User: What is the target, and where does the binder sit?

Reply: It is a GTP-binding protein. The site spans several strands, with neighbouring helices and loops.

User: Here are the sequences.

Target: MLTAKVMLLGDMGVGKTSILYRLIYNRFEGQYKSTLGVEILSHDVVPADGSDPMRLVLWDTDGDFGTQIFDTVYVTGASAAIIVSDVTRPQTVTRMVELVRGFEERFPGRPYRALLNKIDLPEAAGSAGAIAELAKSLGRSSVKSVSAKTGVGIAESFVELAQTIRRRQL

Starting binder: SEEEIKELFEYYFKTSEKLYKIAKKKLDKYKGDDSEEGKEMKKQIIQDFVDLKLKLSEQVKAEYDDIEERQQ

Predicted starting complex, target first:
Amino acid sequence: MLTAKVMLLGDMGVGKTSILYRLIYNRFEGQYKSTLGVEILSHDVVPADGSDPMRLVLWDTDGDFGTQIFDTVYVTGASAAIIVSDVTRPQTVTRMVELVRGFEERFPGRPYRALLNKIDLPEAAGSAGAIAELAKSLGRSSVKSVSAKTGVGIAESFVELAQTIRRRQL
Amino acid sequence: SEEEIKELFEYYFKTSEKLYKIAKKKLDKYKGDDSEEGKEMKKQIIQDFVDLKLKLSEQVKAEYDDIEERQQ
């Protein structure tokens, strides 16, 4: 089974850990959060087209220890990134774009998916224009609207990323 | 049950904290050691933490799946 290392990036409060728990456990509750700010989880992606399964090792870091671990051991093997923003908070979307550009500069040619989380919230109404502008800037296939609360878009985004990783490594 | 799931995640977070404290204590012994041996030791300590954390995460997922299956 192919194994790929995927880093999660995004400001505090955008829902990175919630996305992981929705993906892996199909749950959305705050009581599942680590106080350490470091999550290292695995998830097996089973493609619908009958291709061999792929294991994603998902790295979610906030803080000094997580950064130290990533820089020391994980970064040389990172295959891709999931970069998350809160669609209702424009500052986090701006930060997401900055993180995408930094990732592209540091890891040229490695794929990413920019996830706009919390699309379920009423405050997300009217975001379609901004999302379309972002998709033009980053590439339509790279931008996904998701909700960790409802599960919308989550599994699909990770399956699509896994398939891209496979294609580029073959 | 939900009680079993709550206990499982409490175990996960407490054990994760123990792994972190052990790794941090070991790393503190090599703080400021810029020798090649010191760098390799720090890398191994971090790799061991990552391996143990991932193994713990996989064990928790397996137990979670077992609890969910028994609820059917």

How do they meet?

Reply: Binder helix 1 runs past target Tyr21, Tyr25, Arg27 and Tyr32, while helix 2 crosses target Glu39 to Ser42, Trp59 and Ile69. Every structure, gain, loss and tie here is a computational estimate, not a measurement. Each mutant is compared with the template, the best binder so far.

User: Does E2Y/A23Y push affinity up or down?

Reply: Neither, by prediction, so the template stays. Binder position 2 loses its salt bridge to target Arg27, and its Tyr23 finds no steady partner. New packing on target Leu36, Val38 and Phe65 may compensate.

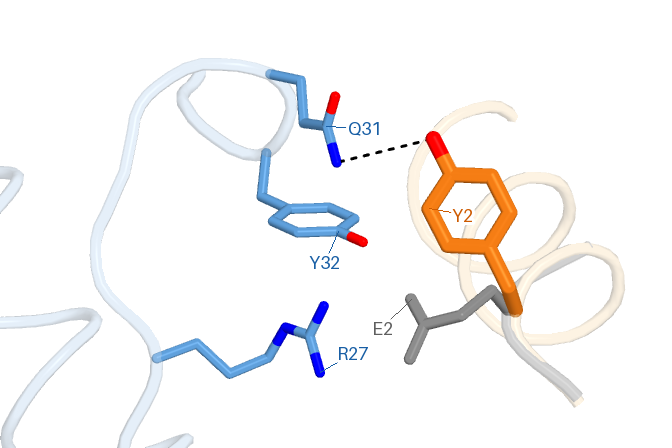
E2Y near target Arg27, Gln31 and Tyr32, with the old side chain gray, the new one orange and target residues blue. Throughout, dashed lines are the polar contacts of just the one model drawn; the text goes by what most predictions agree on, which may be fewer bonds.

User: Say we engineer in F9M/E17K/K53A. Gain, loss or no real change?

Reply: A predicted loss. Binder Phe9 lies against target Tyr21, Tyr25 and Tyr32, whereas methionine keeps only Tyr25. Binder Lys17 gains packing on target Leu36, but alanine at 53 cannot pair with target Glu39. Either lost interaction could matter.

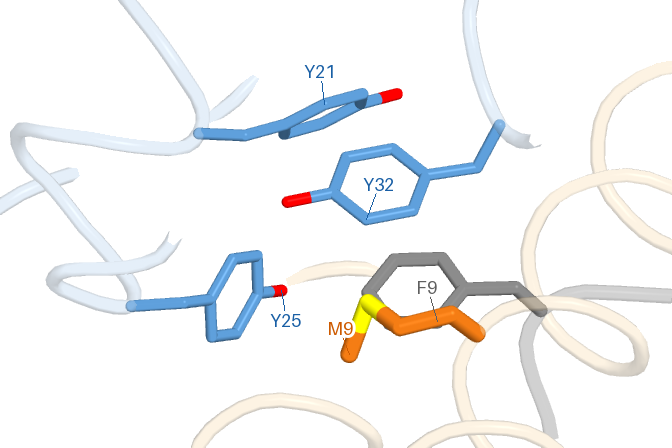
F9M beside target Tyr21, Tyr25 and Tyr32.

User: Does F13E/L54K/Y64L leave binding intact?

Reply: No, predicted binding falls sharply. No reliable placement emerges, so the new contacts are unknown. Charges replace binder Phe13, which rests on target Tyr32, and binder Leu54, which meets target Ile40, Leu41 and Val57. Burying them is plausibly costly.

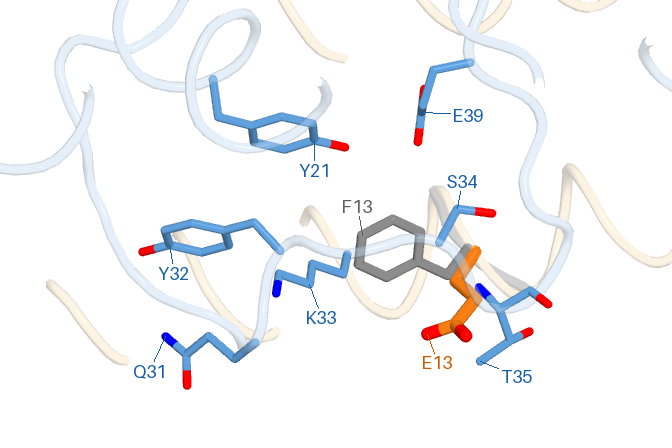
F13E overlaid on the earlier pose, near target Tyr32, Lys33 and Ser34.

User: How does L54S/Y64M compare with the template?

Reply: It is expected to underperform. The binder shifts, and neither new residue holds a contact. Serine is probably too small and polar to replace leucine, and methionine lacks binder Tyr64's hydrogen bonds to target Arg27 and the Tyr25 backbone.

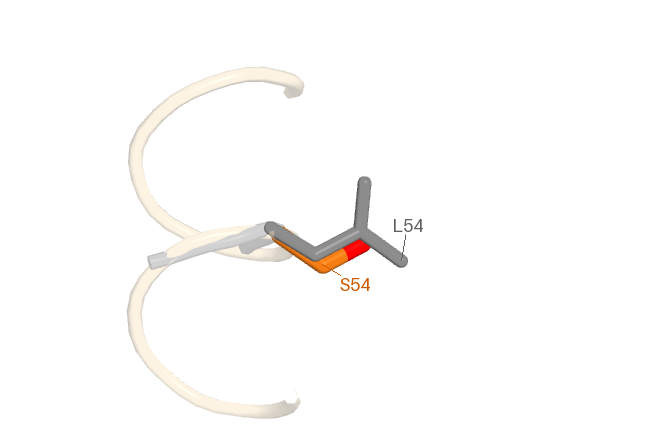
L54S, with the old binder overlaid on the new pose.

User: Would I46K/F49R damage the interface?

Reply: Yes, predicted binding suffers badly. Binder Ile46 and Phe49 cover target Ile69, Val73 and Phe65, a greasy patch likely unsuited to positive charges. The binder docks differently, its Lys46 near the like-charged target Arg27 and its Arg49 hydrogen-bonding to target Tyr25.

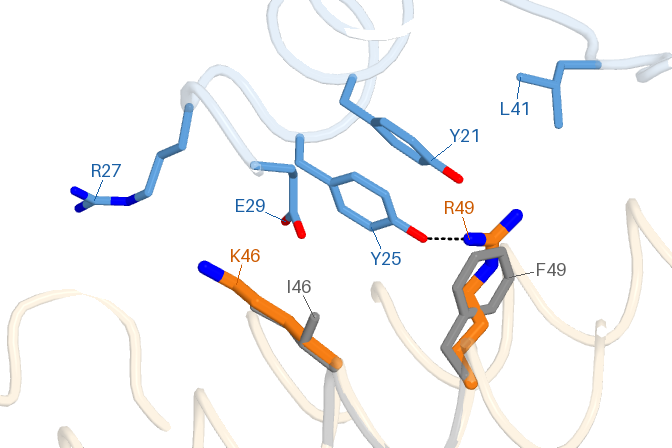
I46K/F49R near target Tyr25 and Arg27, with the old binder overlaid on the new pose.

User: Does Y20Q/S57Q do anything to binding?

Reply: Yes, it strengthens predicted binding and becomes the template. Binder position 20 trades packing on target Phe65 for hydrogen bonds to target Ser34 and the Val38 backbone. Position 57 gives up a bond to the target Ile40 backbone but bonds to both backbone and side chain of Ser42. Glutamine's flexible amide may suit these exposed polar groups, though neither mutation is isolated.

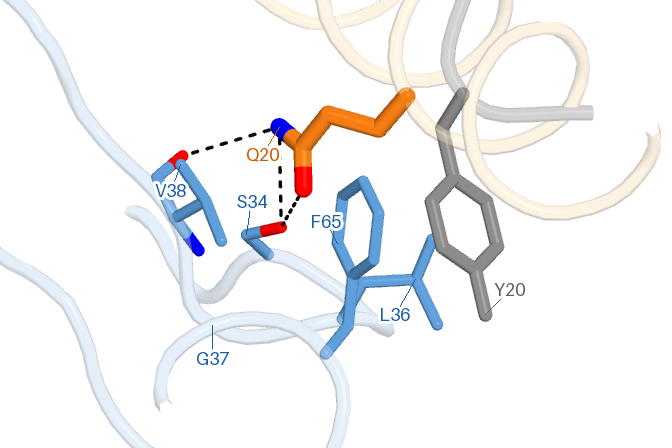
Y20Q among target Ser34, Leu36, Val38 and Phe65.

User: Which way does E17G/K24L/L54T move affinity?

Reply: Far down, in the prediction. Glycine removes binder Glu17's hydrogen bonds to target Ser34 and Thr35, and may loosen the helix. Binder Leu24 keeps target Phe65 but not Leu36, and threonine at 54 loses leucine's grip on target Ile40 and Leu41.

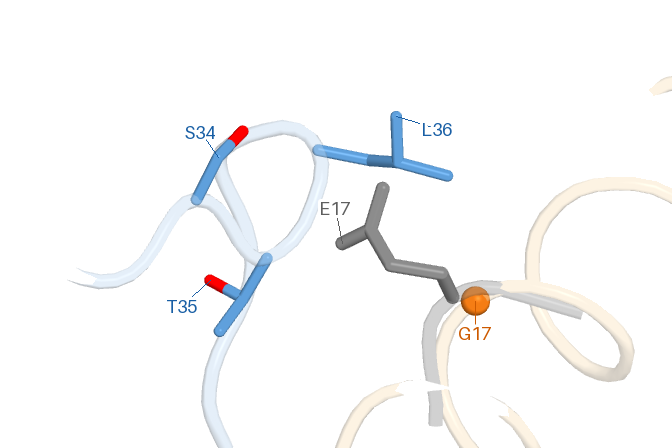
E17G beside target Ser34, Thr35 and Leu36.

User: Suppose we make K24R/K43Q/V50L. Gain or loss?

Reply: A large predicted loss, which the contacts explain poorly. Binder Leu50 still meets target Ile40 and Trp59, its Arg24 keeps target Phe65, and its Gln43 settles on target Thr72. Binder Glu17 loses hydrogen bonds, and leucine may crowd the interface.

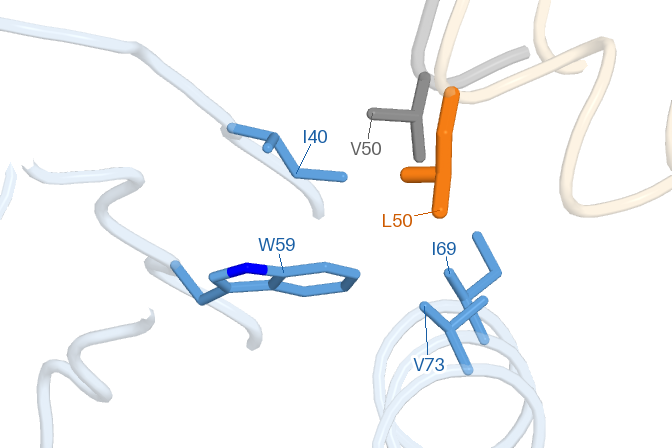
V50L facing target Ile40, Trp59, Ile69 and Val73.

User: Does binding survive F13L/V60Y?

Reply: It is predicted to be severely impaired. Both new residues make contacts, binder Leu13 with target Tyr21 and Tyr32, and binder Tyr60 with target Tyr25. Yet binder Phe9 loses target Tyr32, and binder Tyr12 loses packing on target Glu39, so the newcomers may displace useful neighbours.

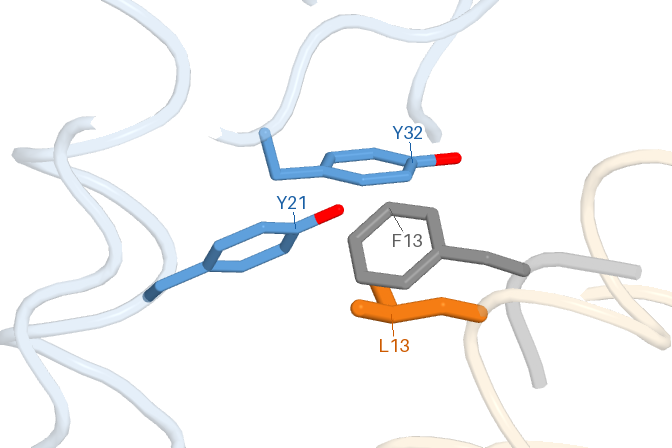
F13L beside target Tyr21 and Tyr32.

User: Evaluate F9W/Y12L/K61I against the template.

Reply: It probably underperforms, by prediction. Binder Trp9 adds a hydrogen bond to target Glu29 but loses Tyr32. Leucine at 12 cannot replace tyrosine's hydrogen bond to target Glu39, and isoleucine at 61 no longer reaches target Ile24. All three touch target Tyr25, apparently without making up the difference.

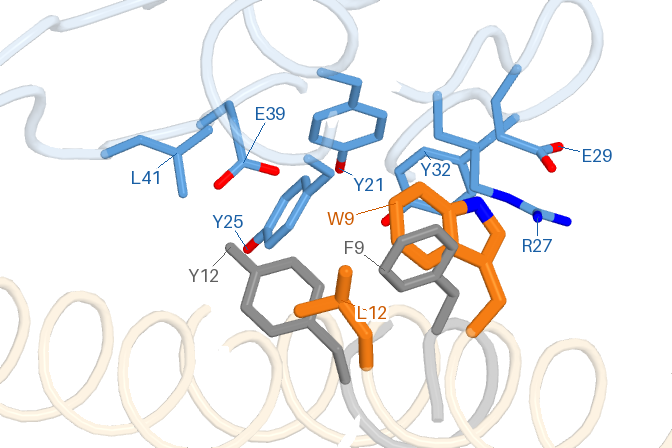
F9W/Y12L near target Tyr21, Tyr25, Glu29 and Glu39.

User: Can you tell me whether K6E/F13H/V50A harms the interface?

Reply: No, predicted binding benefits, and this becomes the template. Binder Glu6 and His13 only graze the target, while binder Ala50 retains target Ile40 and Trp59. Binder Ile46 now reaches Trp59 too, and binder Lys24 bonds to target Gln68, though binder Glu17 loses hydrogen bonds. Less bulk at 50 may allow closer seating, but the credit cannot be divided.

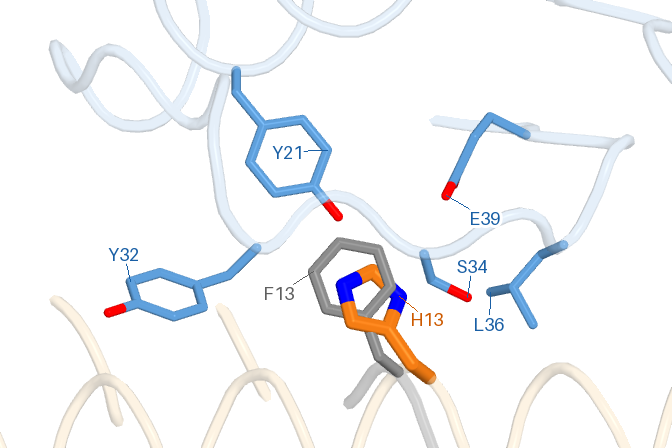
F13H near target Tyr21, Tyr32 and Glu39.

User: Does K43Q/Q57E have any effect?

Reply: Yes, it greatly weakens predicted binding, and the binder docks differently. Position 43 leaves target Thr76, and 57 leaves target Leu41 and Ser42. Glutamate has glutamine's shape but cannot donate a hydrogen bond, which may matter here.

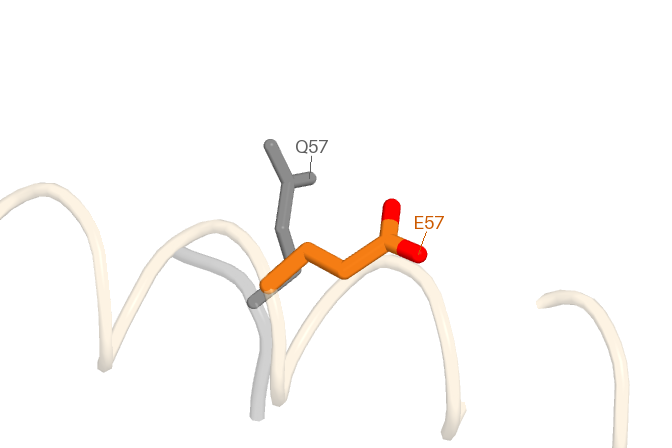
Q57E, with the old binder overlaid on the new pose.

User: Up or down for Y12A/A50R/K53L?

Reply: Predicted affinity goes steeply down. The binder moves, and none of the three keeps a contact. Both of its polar links to target Glu39, from 12 and 53, disappear, and arginine is probably too large and charged for the space by target Ile40 and Trp59.

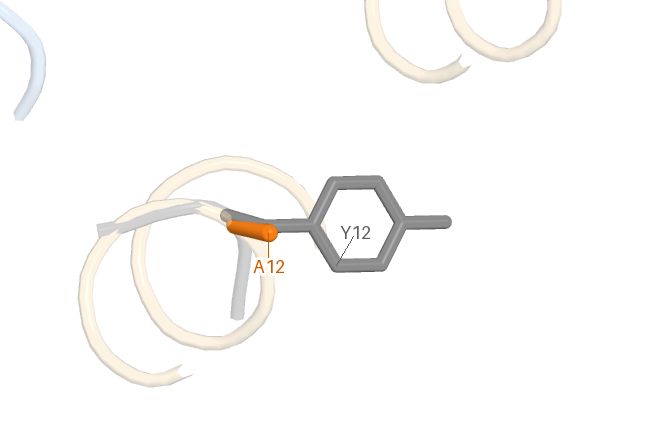
Y12A, with the old binder overlaid on the new pose.

User: Say we introduce E2W/H13L/Q20V. Gain, loss or neither?

Reply: A computed loss. Binder Val20 keeps target Phe65 and adds Leu36, but its Trp2 and Leu13 hold nothing. The target Arg27 salt bridge and Gln68 hydrogen bond vanish. An earlier mutant tolerates losing that salt bridge, so the cause is unclear.

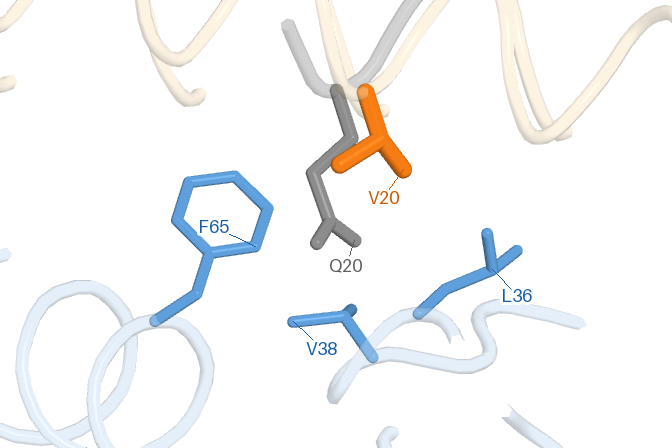
Q20V beside target Leu36, Val38 and Phe65.

User: Does F9E/F49L preserve binding?

Reply: No, it is expected to impair it heavily. In the altered pose, binder Glu9 abandons target Tyr21, Tyr25 and Arg27, while binder Leu49 meets target Leu36 instead of Val38, Ile40 and Phe65. Each helix loses a ring that may anchor it.

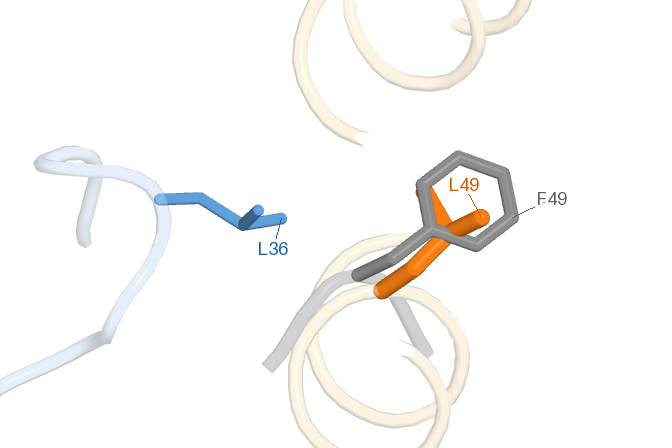
F49L near target Leu36, with the old binder overlaid on the new pose.

User: How does Y12F/I46T measure up?

Reply: Far below the template, by prediction. The binder relocates and both positions lose contact. Phenylalanine lacks the hydroxyl that bonds to target Glu39, and threonine offers less nonpolar surface to target Trp59 and Ile69. Either small change could be responsible.

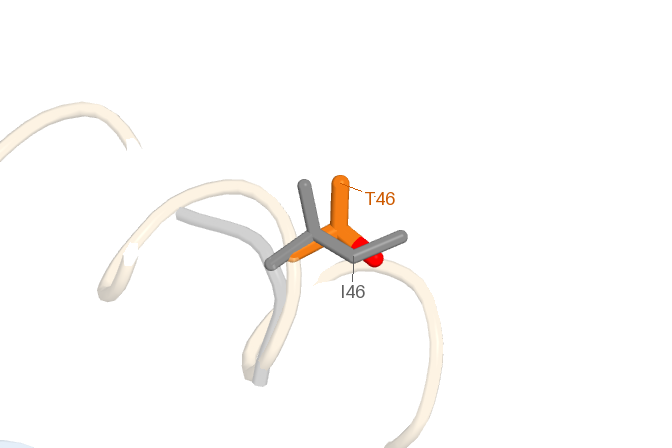
I46T, with the old binder overlaid on the new pose.

User: Is F9R/Q20Y/Q57S damaging?

Reply: Yes, modelled binding suffers. Binder Arg9 trades aromatic packing for a salt bridge to target Glu29, close to the like-charged target Arg27. Positions 20 and 57 regain their starting residues and contacts, giving up glutamine's bonds to target Ser42. Both the charge and the reversions may contribute.

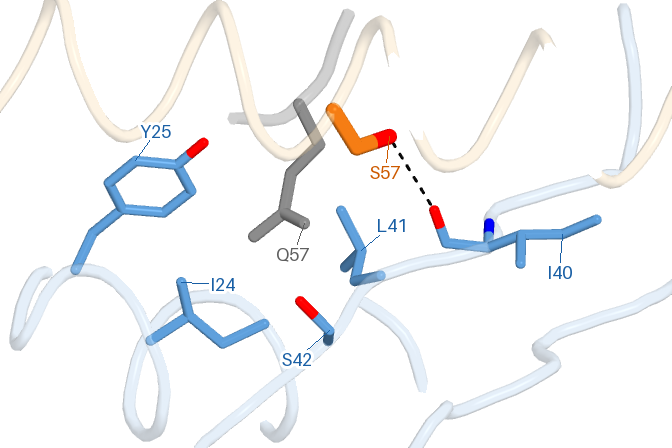
Q57S beside target Ile40, Leu41 and Ser42.

User: Does D28G/K53E change anything?

Reply: Yes, it weakens predicted binding. Binder Asp28 only brushes target Gln68, though glycine may destabilize the helix. Reversing the charge at 53 removes the salt bridge to target Glu39 and probably introduces repulsion.

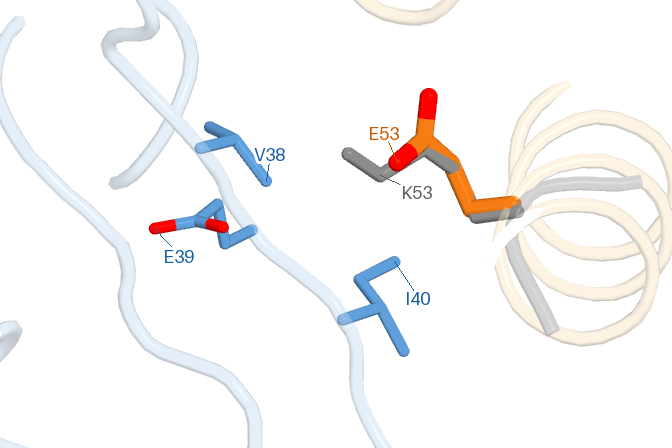
K53E near target Val38, Glu39 and Ile40.

User: Which design comes out best?

Reply: The one carrying K6E/F13H/Y20Q/V50A/S57Q, predicted to bind far better than the start, with a confidently modelled interface.

Final binder: SEEEIEELFEYYHKTSEKLQKIAKKKLDKYKGDDSEEGKEMKKQIIQDFADLKLKLQEQVKAEYDDIEERQQ

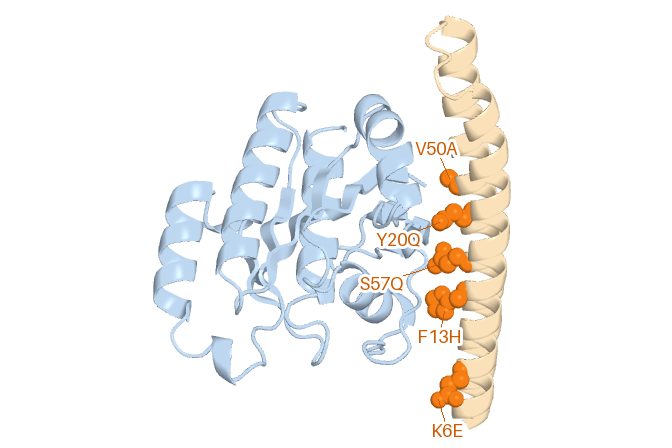
The final complex, with the target pale blue, the binder pale orange and mutated side chains as orange spheres.

User: So what does this target want?

Reply: The predictions favor a nonpolar core of binder Ile46, Phe49 and Leu54 over target Ile40, Val57, Trp59, Phe65 and Ile69, with a small residue at 50. They favor binder Phe9 against target Tyr21 and Tyr25, with binder Tyr64 also at Tyr25. The preferred polar partners are binder Tyr12 and Lys53 for target Glu39, and binder Gln57 for target Ser42, with glutamine also kept at 20.

They disfavor charged or small polar replacements in the core, charge at 9, bulk at 50 and removing Glu39's partners. Because the mutations always come in groups, each single-position preference remains an inference.